The starting design is an antibody Fv modelled against a cupin domain-containing protein from Streptomyces.

Target: MLPGFSVTSAHDVQATTLNGGLITVKTIKEATPQDPSVIQEYFMAPGADAGEDPHHEVEILYILEGDFHDGEQVWPAGSVISGQPGSVHYPSSASGCRFLAVFPNGMGEAA

Starting design: VH: EVQLVESGGGLVQPGGSLRLSCAASEFSIKNLSLSWVRQAPGKGLEWVSVIDSGGSTNYADSVKGRFTISRDNSKNTLYLQMNSLRAEDTGVYYCARELSGAFLYWGQGTLVTVSS VL: DIQMTQSPSSLSASVGDRVTITCQASQDISNYLNWYQQKPGKAPKLLIFDGDILFTGVPSRFSASGSGTDFTFTISSLQPEDIATYYCHQFYSSPLTFGQGTRLEIK

Folding the sequences together gives this model.
């Protein structure tokens, strides 16, 4: 391992579930004192619906595979979606999707 | 609820052709990965073909050159054109929604019988 | 091609028994393995993906573990509705391949 570098594989991360099991989350990069950024990998099963999803910090989504519906339209794989603090979207997926959620400044304090 | 419904199976002689259809409802197949998986009578599952989100295709060696996977987004339908059919192609053909290697949702299947 | 070998090919067990099925890959596939259930006359259903993650709606009596080449699928307390054939499936590399299946029956 090169000095100053760390590596975490999503395959080694324990998943947690949300939305009654329809949403699976792996936190691949956790915040540290030196680096507040957080990276999560999401899996949305067919029919997953997160409802209203407000953001306290910048959130950047990268759609890896499948269809991601933001409440207004569908974004395919390869899409990058940037949400400013205070923005709201309504994530769902009819056919299922995977995406990364990146929080460059961390996720903020728990509500 | 999302549904996949296969059709177009039937009895055909060796060397013949069939086209299978898989109609999707409650979701769009555009830009999704979809596969055909088959099962010979009394046997296990065999992956046949995939069309990925970008439209690239791949095939099992046993069907390469004989089978063609395609989709028609306007009809929300996946197809499998099967040419030069052989007895060993006999089986139930399923279409499946694939996401990151997992077959999340399957149709009910359609039977293809290749026999003299 | 990566070959997937399931053991046993078939088994009979009583309601309430703990059932274990194993799957061995011909090379290291990390956790790129899924498990499917196929009831007689029906299409397969996804039970477990990415080696050990339970798909939505799947009862908690189902579980799986393993990484690399050796994988285990477990039903903690067999129920009558679990009569099926079970398949492992690797998605580490193309062509995607299934195990030969394990047929499970109730005594």

Numbering runs sequentially along each chain, and residues without a VH or VL label belong to the target. The third VH loop lies across Phe43, Glu65 and Ser95 through Arg98. The first VL loop meets His11, while the second reaches Ala15, Leu22, Thr24, Phe43 and Arg98. Every structure and binding effect here is a computational prediction, not a measurement. Each round mutates the baseline, the best design so far.

Q: Is the variant with VH Asn31 to Asp, VL Gly51 to Ala and VL Leu96 to Asp a stronger binder?

A: No, it is predicted to be weaker, and its placement is uncertain. Only VH Asn31 touched the target, at Pro76. The VL mutations might disturb the antibody itself, but the contacts don't say.

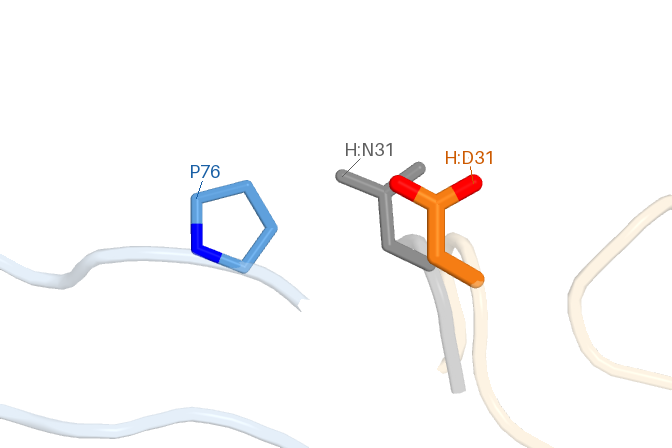
VH Asn31 to Asp beside Pro76, with the old side chain gray, the new one orange and the target blue. Throughout, dashed lines are the polar contacts of just the one model drawn; a bond that most other predictions lack is treated as absent in the text.

Q: Would VH Leu104 to Pro, with VL Tyr32 to His, Phe49 to Leu and Ile53 to Ser, tighten or loosen the grip?

A: Loosen it greatly, the prediction says. VH Leu104 and VL Phe49 both lay against Phe43, VL Tyr32 hydrogen-bonded to His11, and VL Ile53 covered Ala15 and Thr24. No reliable arrangement emerges, perhaps because so much nonpolar contact changes at once.

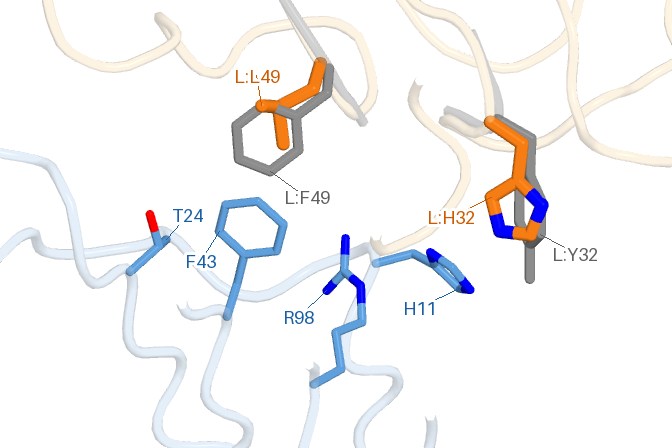
VL Tyr32 to His and Phe49 to Leu, laid onto the baseline pose near His11 and Phe43.

Q: Is this a worse binder than the baseline after VL Phe49 to Asp and Ile53 to Val?

A: Yes, far worse in prediction, with no clear docking. Aspartate puts a charge where a ring met Phe43, and valine offers Ala15 and Thr24 less surface. Either could hurt.

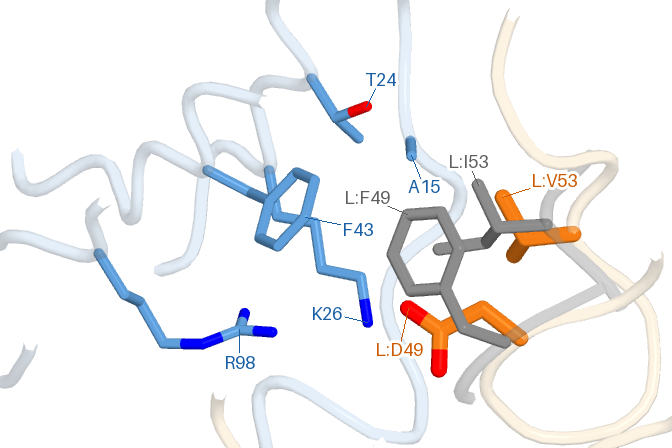
VL Phe49 to Asp and Ile53 to Val near Ala15, Thr24 and Phe43.

Q: Does binding improve with VH Asn31 to Glu, Ser100 to Asn and Leu104 to Phe, plus VL Asp50 to Leu?

A: No, predicted binding declines sharply, and the fit is unresolved. VH Ser100 hydrogen-bonded to Glu65 and Arg98. Leucine cannot replace the salt bridge from VL Asp50 to Arg98, and the larger ring at VH 104 may crowd Phe43.

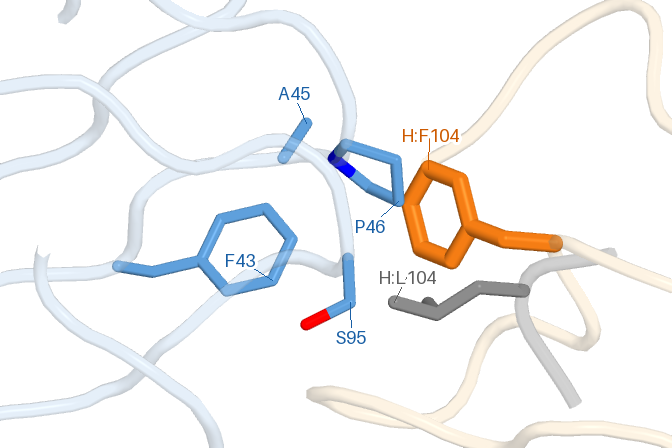
VH Leu104 to Phe near Phe43 and Pro46.

Q: Do VH Phe27 to Thr, Arg97 to His and Leu99 to Gln, with VL Tyr32 to Gln, make a stronger binder?

A: No, a much weaker one is predicted, without a settled position. VH Arg97 hydrogen-bonded to the backbone of Ser95 and Gly96, which histidine may not reach. Polar groups also replace the surfaces that met Ser95, Phe43 and His11.

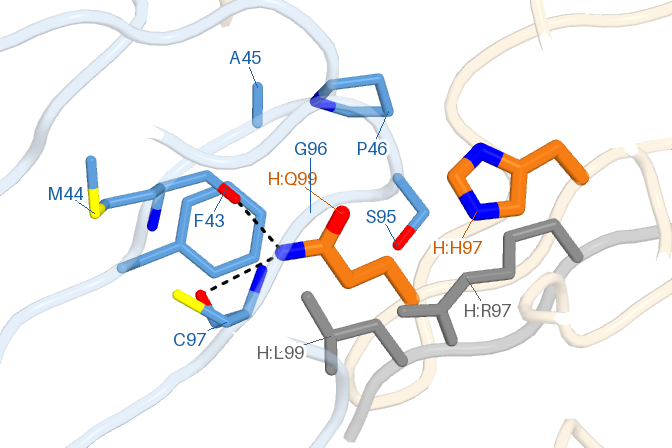
VH Arg97 to His and Leu99 to Gln near Phe43, Ser95 and Gly96.

Q: Would VL Asn31 to Gly, Phe55 to Tyr and Phe91 to Tyr tighten or loosen the grip?

A: Tighten it, in the model, and this becomes the baseline. VL Tyr55 keeps a ring against Phe43 and also reaches Ala45. VL Gly31 gives up the hydrogen bonds to His11, and VL Tyr91 makes no lasting contact. VH Tyr105 gains a hydrogen bond to the Ser95 backbone, while VH Arg97 loses one to that residue's side chain. No single mutation can claim the gain.

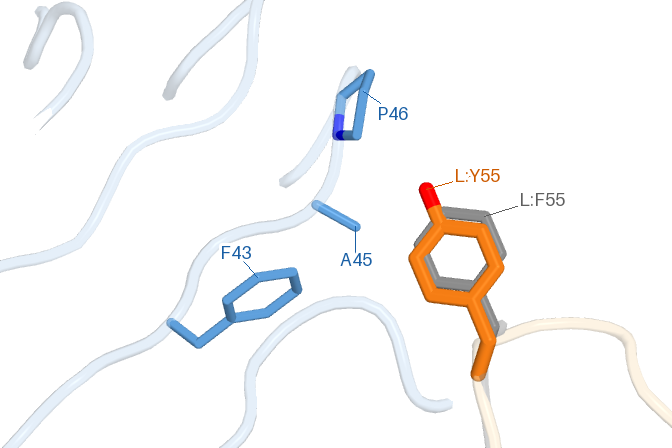
VL Phe55 to Tyr beside Phe43, Ala45 and Pro46.

Q: Is binding worse after VH Leu104 to Glu, with VL Ser30 to Thr, Phe49 to Gly and Ile53 to Leu?

A: Yes, it is computed to be far worse, with no dependable orientation. Phe43 loses one hydrophobic neighbour to glycine and another to a charged group, probably a greater cost than the two conservative swaps.

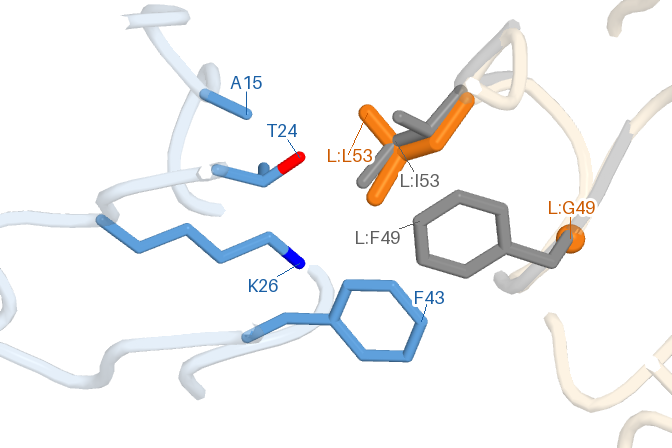
VL Phe49 to Gly and Ile53 to Leu, laid onto the baseline pose near Ala15, Thr24 and Phe43.

Q: Against the baseline, do VH Leu99 to Val, VH Tyr105 to Arg and VL Tyr55 to Thr improve binding?

A: No, expected binding drops steeply, and the docking is doubtful. VH Leu99 spanned Phe43, Glu65, Gly96 and Cys97, where valine may fall short. The rings that met Pro46 and Phe43 go too.

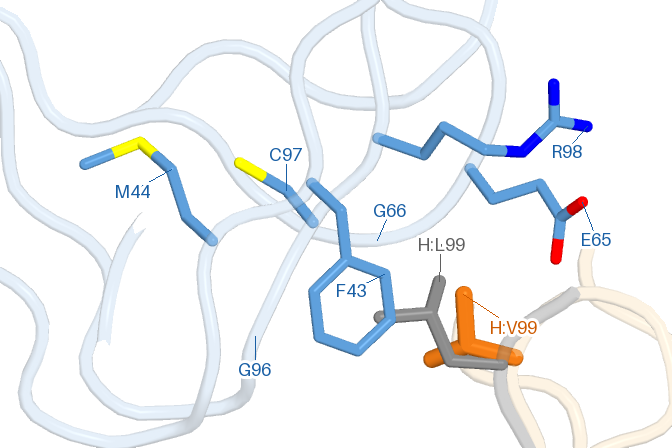
VH Leu99 to Val, laid onto the baseline pose near Phe43, Glu65 and Cys97.

Q: Is the variant with VH Arg97 to His and Leu99 to Thr a stronger binder?

A: No, it is predicted to be much weaker and cannot be placed reliably. These two mutations suffice, suggesting that the long hydrogen-bond donor, the hydrophobic leucine, or both help anchor the loop around Gly96.

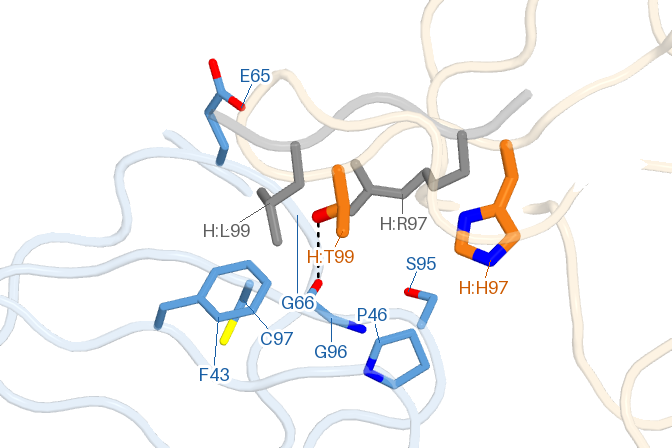
VH Arg97 to His and Leu99 to Thr near Phe43, Ser95 and Gly96.

Q: Would VL Phe49 to Ser and Ile53 to Tyr tighten or loosen the grip?

A: Loosen it greatly, by prediction, leaving no convincing complex. Serine removes a ring from Phe43, and tyrosine may be too bulky over Ala15 and Thr24.

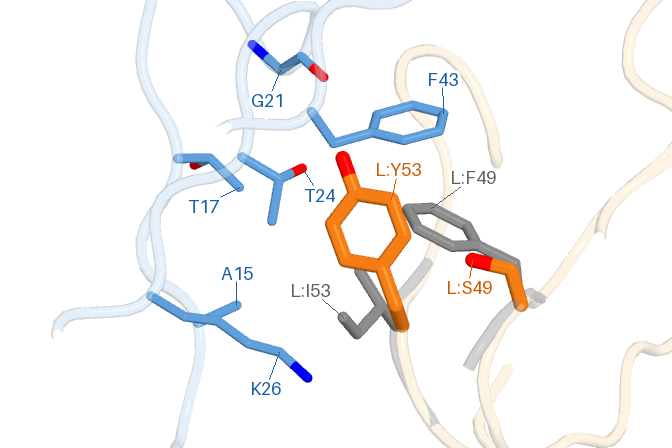
VL Phe49 to Ser and Ile53 to Tyr, laid onto the baseline pose near Ala15, Thr24 and Phe43.

Q: Is this a worse binder after VH Ser100 to Tyr and Leu104 to Ala, with VL Ser30 to Asp and Gly31 to Thr?

A: Yes, far worse in the model, and its position is unclear. Tyrosine may not fit where serine bonded to Glu65 and Arg98, and alanine offers Phe43 and Pro46 little cover. The two VL residues only grazed His11.

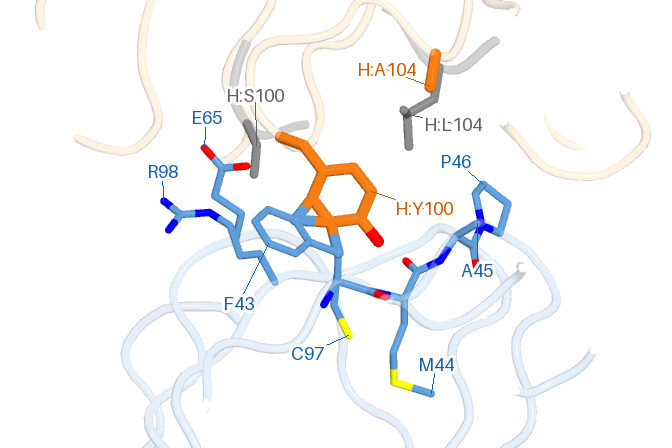
VH Ser100 to Tyr and Leu104 to Ala near Phe43, Glu65 and Arg98.

Q: Does binding improve over the baseline with VH Asn31 to Asp and Glu98 to Asp?

A: Yes, predicted binding improves, and both are carried forward. VH Asp31 sits more fully against Pro76, and VH Asp98 just brushes Glu65. VH Arg97 regains its bond to the Ser95 side chain and VH Leu99 reaches Arg98, though VL Tyr55 leaves Ala45. The shorter acid may let the loop settle differently. VH Asp31 also appeared in the first round, so that loss may have come from its companions.

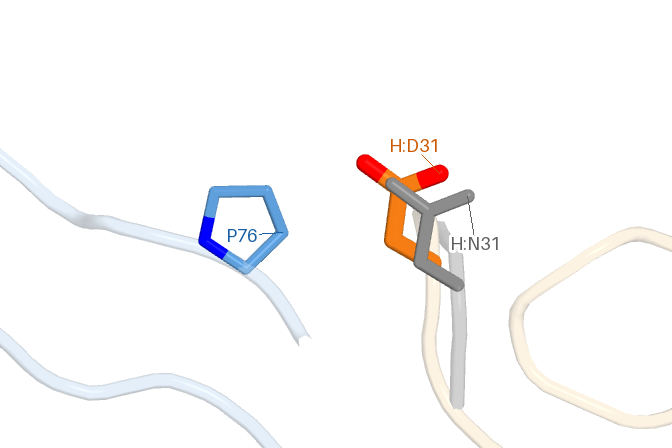
VH Asn31 to Asp beside Pro76.

Q: Do VH Tyr105 to Asn and VL Ile53 to Ser make a stronger binder?

A: No, a far weaker one is expected, with no trustworthy fit. Small polar groups probably cannot replace the ring that lay on Pro46 and bonded to Ser95, or the hydrocarbon over Ala15 and Thr24.

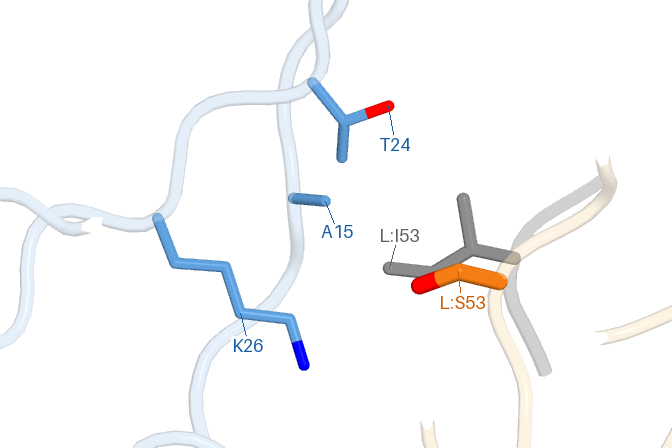
VL Ile53 to Ser near Ala15, Thr24 and Lys26.

Q: Would VH Asn58 to Leu and Ala102 to Ile, with VL Leu33 to Phe and Ser94 to His, tighten or loosen the grip?

A: Tighten it, as modelled, giving a new baseline. Only VH Ile102 touches the target, lightly, at Arg98, so the effect is probably indirect. Glu65 gains a salt bridge from VH Arg97 and a hydrogen bond from the VH Ser33 backbone, while losing one from the VH Ser100 backbone. VH Val2 meets Pro46, and VH Leu99 withdraws from Gly96 and Arg98.

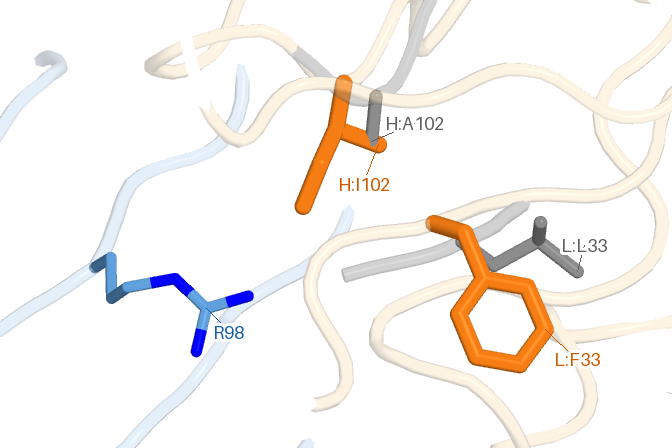
VH Ala102 to Ile and VL Leu33 to Phe, shown with Arg98.

Q: Is binding worse after VH Tyr105 to Arg, with VL Gly31 to Tyr and Tyr32 to Asn?

A: Yes, it is predicted to be worse. VH Arg105 still lies against Pro46 but lacks the bond to the Ser95 backbone, and VH Val2 leaves Pro46. At His11, VL Tyr31 trades a backbone hydrogen bond for packing, while VL Asn32 hardly makes contact. The lost bonds may outweigh the new ring.

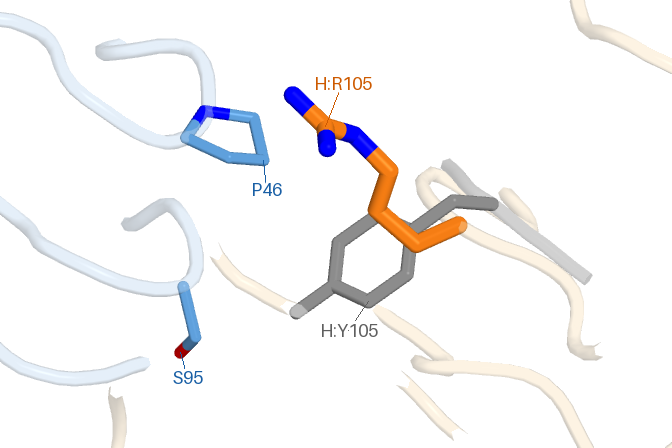
VH Tyr105 to Arg beside Pro46 and Ser95.

Q: Against the baseline, do VH Ser53 to Arg and Arg97 to Ile, with VL Gly31 to Thr and Asp50 to Asn, improve binding?

A: No, computed binding declines greatly, and no placement is convincing. Isoleucine cannot make VH Arg97's bonds to Glu65, Ser95 and Gly96, and neutral asparagine cannot form a salt bridge with Arg98. Losing both charge pairs is a plausible cause.

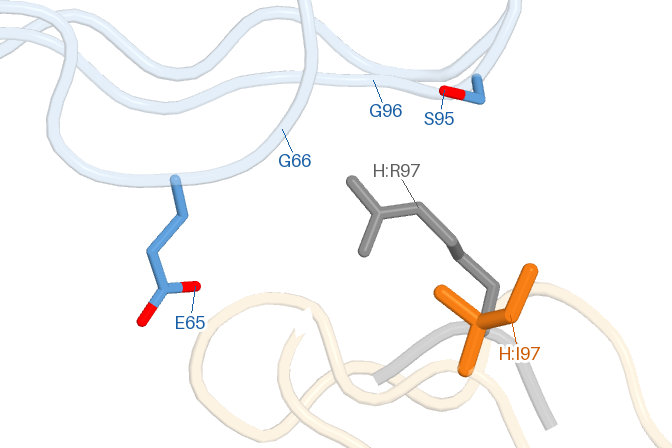
VH Arg97 to Ile near Glu65, Ser95 and Gly96.

The best design combines the mutations of rounds six, twelve and fourteen. It is predicted to bind far better than the start, with moderate confidence in its interface.

Final design: VH: EVQLVESGGGLVQPGGSLRLSCAASEFSIKDLSLSWVRQAPGKGLEWVSVIDSGGSTLYADSVKGRFTISRDNSKNTLYLQMNSLRAEDTGVYYCARDLSGIFLYWGQGTLVTVSS VL: DIQMTQSPSSLSASVGDRVTITCQASQDISGYFNWYQQKPGKAPKLLIFDGDILYTGVPSRFSASGSGTDFTFTISSLQPEDIATYYCHQYYSHPLTFGQGTRLEIK

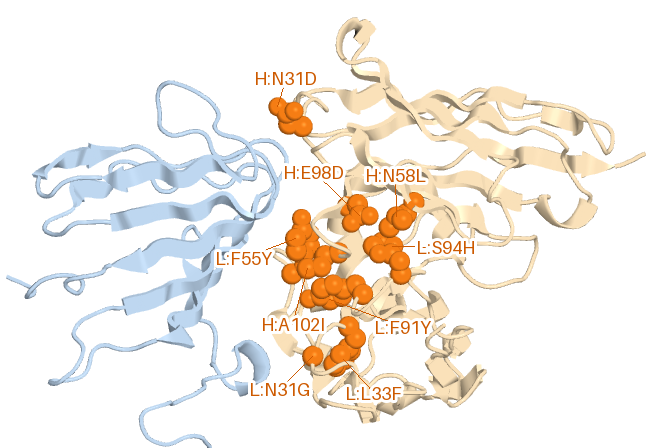
The final complex, with the target pale blue, the binder pale orange and the changed side chains as orange spheres.

The predictions favor hydrophobic cover around Phe43, supplied by leucines at VH 99 and 104 and aromatic rings at VL 49 and 55. They favor isoleucine at VL 53 over Ala15 and Thr24, and tyrosines at VH 105 and VL 32 against Pro46 and His11. The polar sites want complementary partners: arginine at VH 97 for Glu65 and the backbone of Ser95 and Gly96, and aspartate at VL 50 for Arg98.

Because mutations come in groups, these preferences are inferences. They argue against shrinking or charging the side chains around Phe43 and against removing the salt bridges. The predicted gains come from keeping that core's chemistry while adjusting its edges and the residues behind it.